The starting design is an 88-residue minibinder that lays two helices and their connecting loop against a largely helical target, the Antitoxin SocA-like Panacea domain-containing protein from Streptomyces. All structures and outcomes here come from computation, not measurement, and real binding may differ.

Target: MLGTIQRLILRTYWAAAKRSYQNGQYADYGSPDWCALPLEDPRKMAGMVAFAELWRRYGDEIAEDLNRQLAHPEPLWQRATPEAFAKVARQFQQQRREAA

Starting binder: MSKDEKIIKQNLKQLEEALEIVKNAPKDFSKMKLEVLDLLEALIEHMEFRVKMNPDLKQFAEIIKILKKKIKKLKEKVEEEKEEEEEE

The binder's first helix runs past target Y29, C35 and L39, its loop meets target R7, and its second helix stretches from target W14 to W55 and W77. Each round edits the parent, the best design so far.

## Round 1: A18Y+F29Q+H46G

Binder A18 has no steady contact, F29 rests against target R7, L10 and R11, and H46 meets target F51, W55 and P82 while hydrogen-bonding to A80's backbone. What is the net effect of A18Y+F29Q+H46G?

Prediction: a large loss in binding. No reliable pose emerges. Removing two well-placed rings may be responsible, but the edits cannot be judged separately.

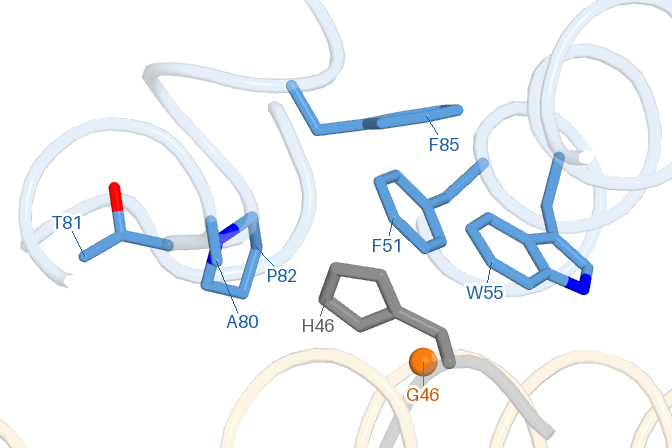
H46G overlaid on the parent's pose near target F51, W55 and P82, with the old side chain gray, the new orange and target residues blue. Here and below, any dashes link polar atoms that lie close in one sampled model; only those that persist from model to model count as bonds in the text.

## Round 2: R50H

Binder R50, in the second helix, leans on target P82. What would you expect from R50H?

Prediction: weaker binding, probably. The variant cannot be placed with confidence, so contacts offer no explanation. The parent stays.

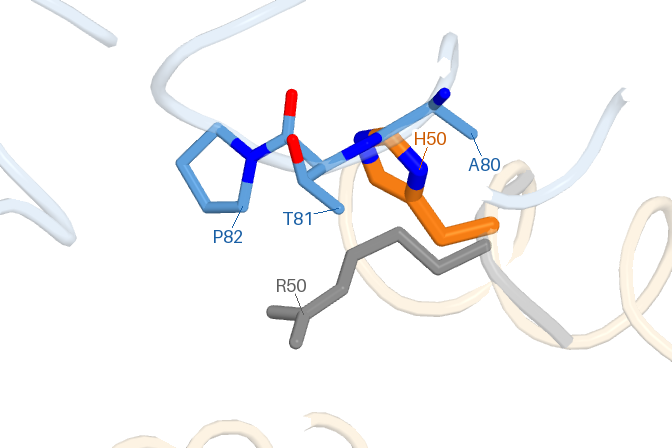
R50H overlaid on the parent's pose near target A80, T81 and P82.

## Round 3: E17F

Binder E17, in the first helix, touches target L39. Does E17F enhance predicted affinity?

Prediction: yes, greatly. F17 keeps that contact and adds target Y13. An aromatic ring probably suits these greasy neighbours better than a charged carboxylate. E17F is carried forward.

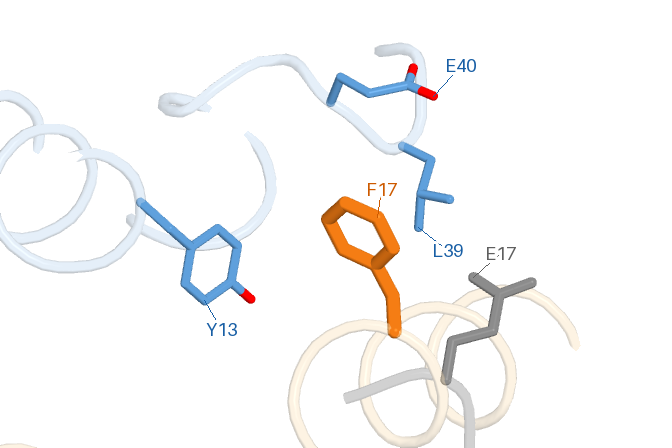
E17F beside target Y13 and L39.

## Round 4: Q10N+R50H+N54L

Binder Q10 lies against target W34, C35 and K44, hydrogen-bonding to K44 and C35's backbone. R50 now bonds to target A80's backbone, and N54 has no steady partner. Does Q10N+R50H+N54L hold on as well?

Prediction: no, far less well. The pose shifts: N10 only grazes target C35 and K44, H50 meets F85, and L54 skims W77 and A80. Asparagine may be too short for glutamine's bonds, though no edit is isolated.

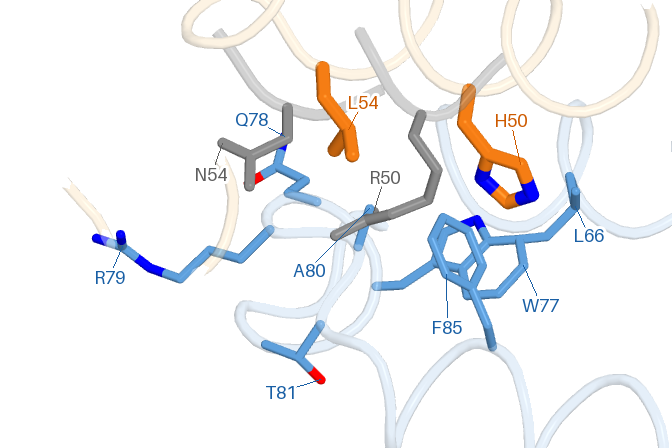
R50H+N54L near target W77, A80 and F85.

## Round 5: L43A

Binder L43, midway along the second helix, nestles against target M48 and A52. Does L43A impair predicted binding?

Prediction: yes, severely. No dependable pose remains. Alanine probably leaves a hollow in the hydrophobic middle of the interface.

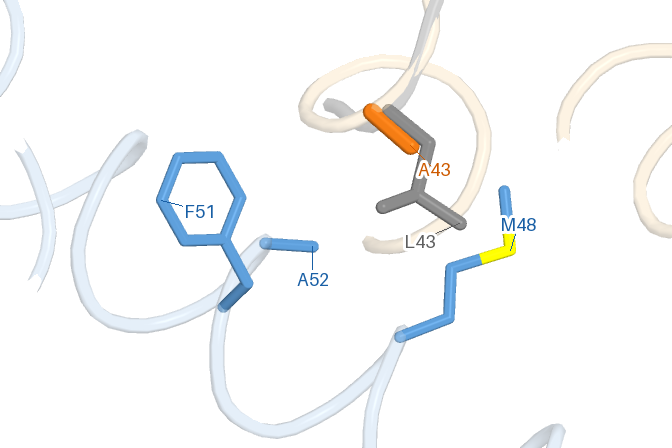
L43A beside target M48 and A52.

## Round 6: A18I

Binder A18, in the first helix, now touches target Y13. Which direction does binding move with A18I?

Prediction: downward. I18 reaches target Y13 and M45, but binder Q14 loses M45 and binder I7 loses target Y29. Branching close to the backbone may crowd this spot.

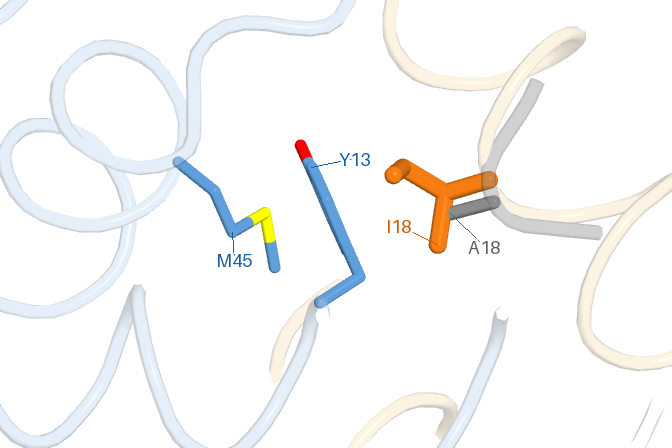
A18I beside target Y13 and M45.

## Round 7: M53K

Binder M53, late in the second helix, brushes target N67 and L70. What is the net effect of M53K?

Prediction: a large loss in binding. K53 hydrogen-bonds to target N67 and contacts L70, while the first helix loses contacts, including binder K3's salt bridge to target E83. The new bond may not repay placing a charge beside leucine.

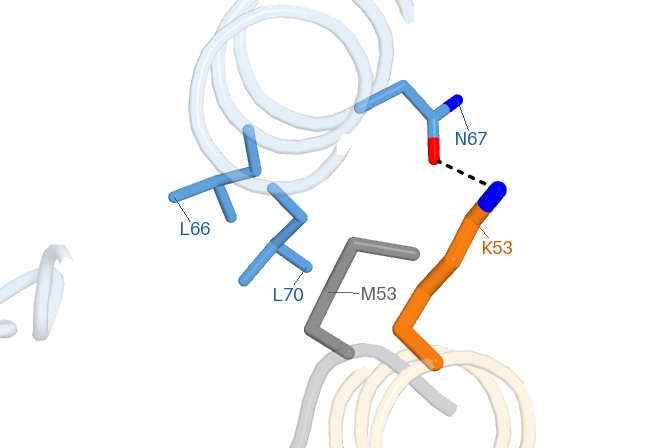
M53K near target L66, N67 and L70.

## Round 8: F17Q

Binder F17 sits against target Y13 and L39. What would you expect from F17Q?

Prediction: much weaker binding. Q17 retains only target L39, as glutamate did, and binder Q14 loses its hydrogen bond to target Y13. This suggests the ring's advantage goes beyond removing a charge.

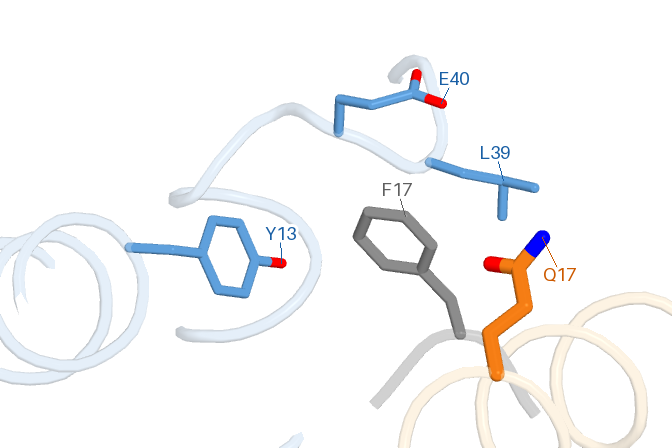
F17Q beside target Y13 and L39.

## Round 9: Q14M

Binder Q14, in the first helix, contacts target L39, M45 and M48, hydrogen-bonding to Y13 and L39's backbone. Does Q14M enhance predicted affinity?

Prediction: no, it is diminished. M14 adds target W34 and K44 but gives up the hydrogen bonds. The amide's polar pairing apparently outweighs broader nonpolar contact.

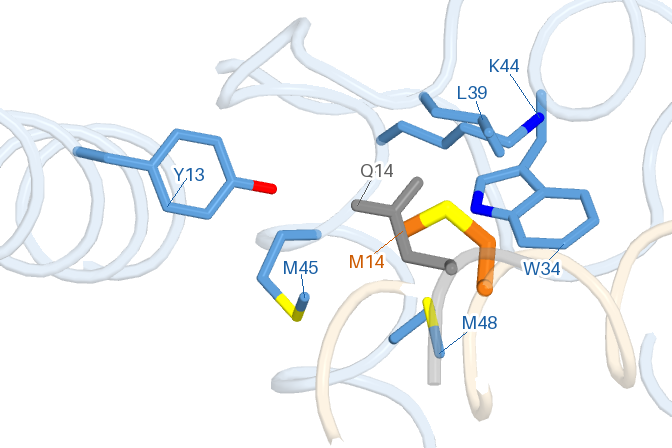
Q14M among target Y13, W34, L39, K44, M45 and M48.

## Round 10: M32L

Binder M32, early in the second helix, spans target L10, R11 and W14. Does M32L hold on as well?

Prediction: no, far less well. L32 keeps only target L10, and binder E35 stops lying against target W14. Leucine is similarly greasy but probably lacks methionine's flexible reach.

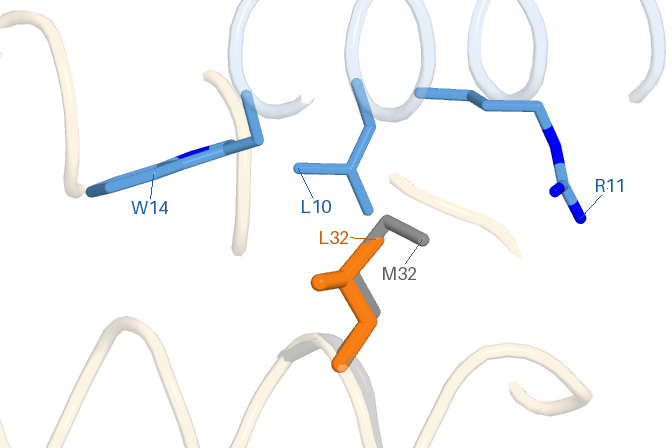
M32L beside target L10, R11 and W14.

## Round 11: N11S+I21L+R50H

Binder N11 touches and hydrogen-bonds to target Y29, I21 contacts target I9, L10 and Y13, and R50 bonds to target A80's backbone. Does N11S+I21L+R50H impair predicted binding?

Prediction: no, it improves it. S11 preserves the interactions with target Y29, L21 keeps only Y13, and H50 meets P82. These contacts do not explain the gain, and no single edit earns credit; R50H alone hurt an earlier parent. All three are carried forward.

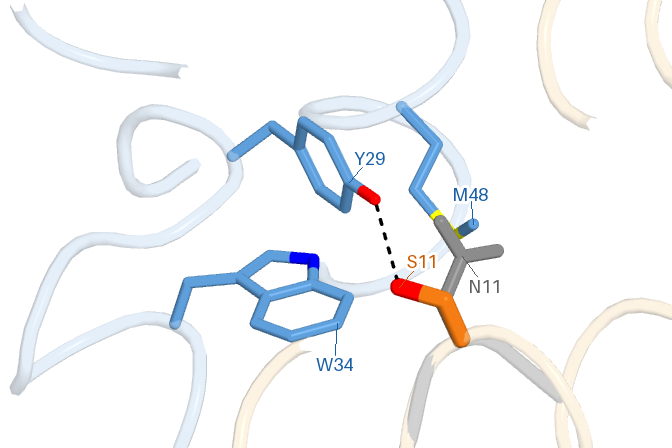
N11S near target Y29, W34 and M48.

## Round 12: M47V

Binder M47, in the second helix, has only glancing contact with target Y29. Which direction does binding move with M47V?

Prediction: sharply downward. V47 still grazes that tyrosine, so the local contact explains little. Valine's poor fit in helices may disturb its neighbours: binder H46 loses target P82.

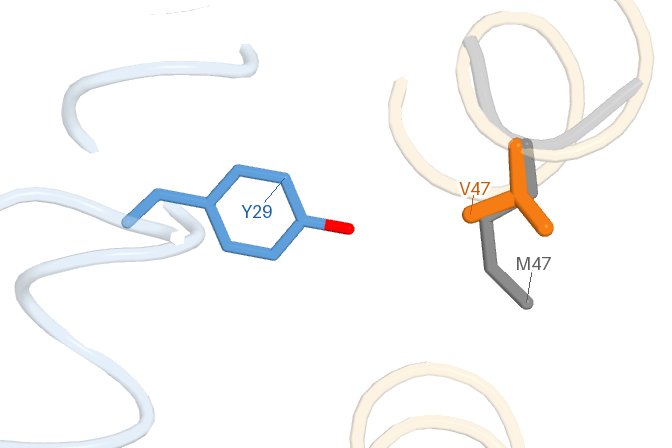
M47V near target Y29.

## Round 13: M32F

Binder M32 still bridges target L10, R11 and W14. What is the net effect of M32F?

Prediction: a large loss in binding. F32 touches only target W14, and binder E35 and L39 both lose that tryptophan. As with leucine, a less adaptable shape seems unable to span the site.

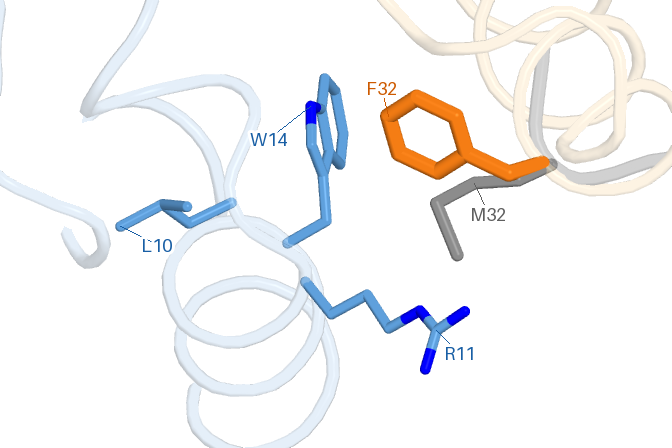
M32F beside target L10, R11 and W14.

## Round 14: E45G

Binder E45, in the second helix, just skims target W55. What would you expect from E45G?

Prediction: roughly unchanged binding. G45 also makes only faint contact there, suggesting that the glutamate contributes little. The parent stays.

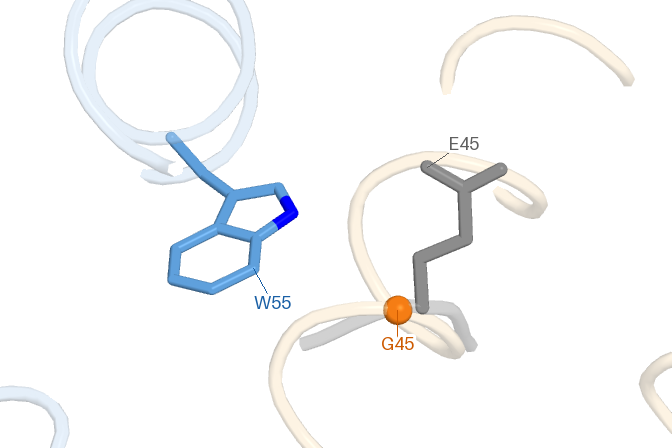
E45G near target W55.

## Round 15: L21H

Binder L21, late in the first helix, rests against target Y13. Does L21H enhance predicted affinity?

Prediction: no, it is greatly diminished. H21 meets target L10 instead, while binder A25 loses L10 and binder E35 loses its bond to target W14. A polar ring probably suits this hydrophobic patch poorly.

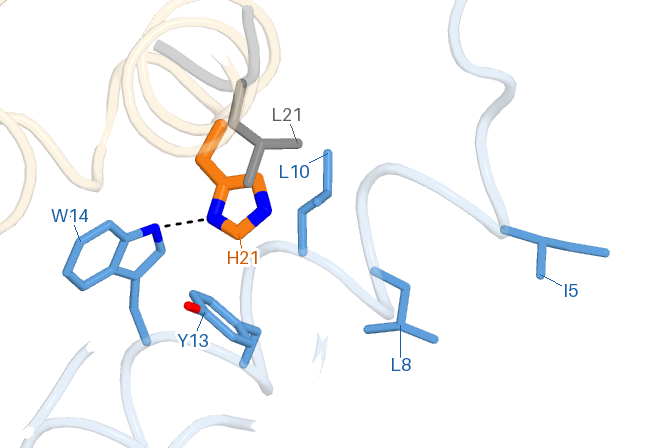
L21H near target L10, Y13 and W14.

## Round 16: E35M

Binder E35, in the second helix, lies against target W14, hydrogen-bonds to it and forms a salt bridge with K18. Does E35M hold on as well?

Prediction: no, far less well. No trustworthy pose is found, probably because methionine can replace neither polar interaction.

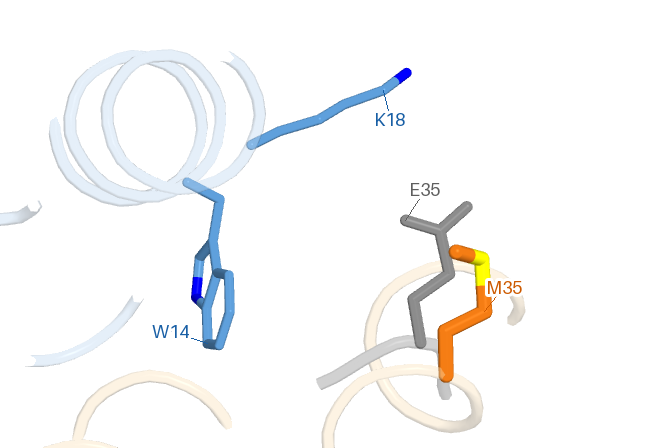
E35M near target W14 and K18.

## Round 17: A18Y

Binder A18 now only brushes target M45. Does A18Y impair predicted binding?

Prediction: no, it improves it. Y18 lies against target Y13 and M45, and binder L21 gains target I9 and L10. Isoleucine reached the same partners in an earlier parent and fared worse, so the flat ring may fit better. Round 1's loss thus probably came from the accompanying edits. A18Y is kept.

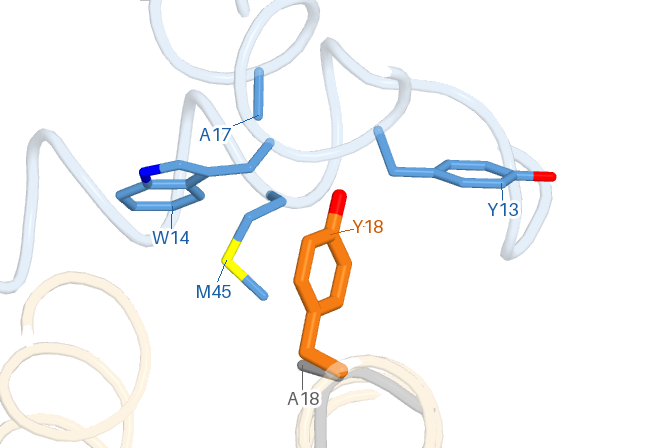
A18Y beside target Y13 and M45.

## What this target wants

The best design carries N11S+E17F+A18Y+I21L+R50H. It has a confidently modelled interface and is predicted to bind far better than the start.

Final binder: MSKDEKIIKQSLKQLEFYLELVKNAPKDFSKMKLEVLDLLEALIEHMEFHVKMNPDLKQFAEIIKILKKKIKKLKEKVEEEKEEEEEE

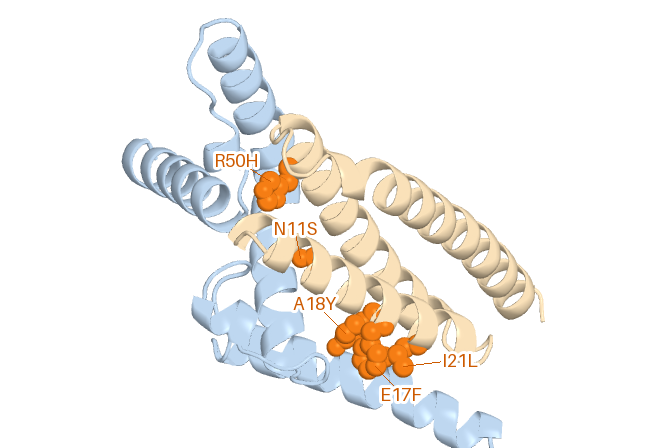
The final complex, with the target pale blue, the binder pale orange and side chains that differ from the start as orange spheres.

The predictions favor covering the patch around target Y13 with aromatic rings at binder positions 17 and 18 and an aliphatic side chain at 21. They favor flexible methionine at binder 32, across target L10, R11 and W14, and leucine at 43, against target M48 and A52. Methionine is also preferred at binder 47 and 53, despite its light contacts when edited.

Polar groups are favored where they have specific partners: binder Q14 with target L39's backbone, and binder E35 with target W14 and K18. Binder Q10, F29 and H46 look worth keeping, though they were changed only in combinations. Binder position 45 tolerates even glycine.

The predictions argue against polar replacements at the binder's hydrophobic positions, against beta-branched residues at 18 and 47, and against trading well-placed hydrogen bonds for extra nonpolar contact.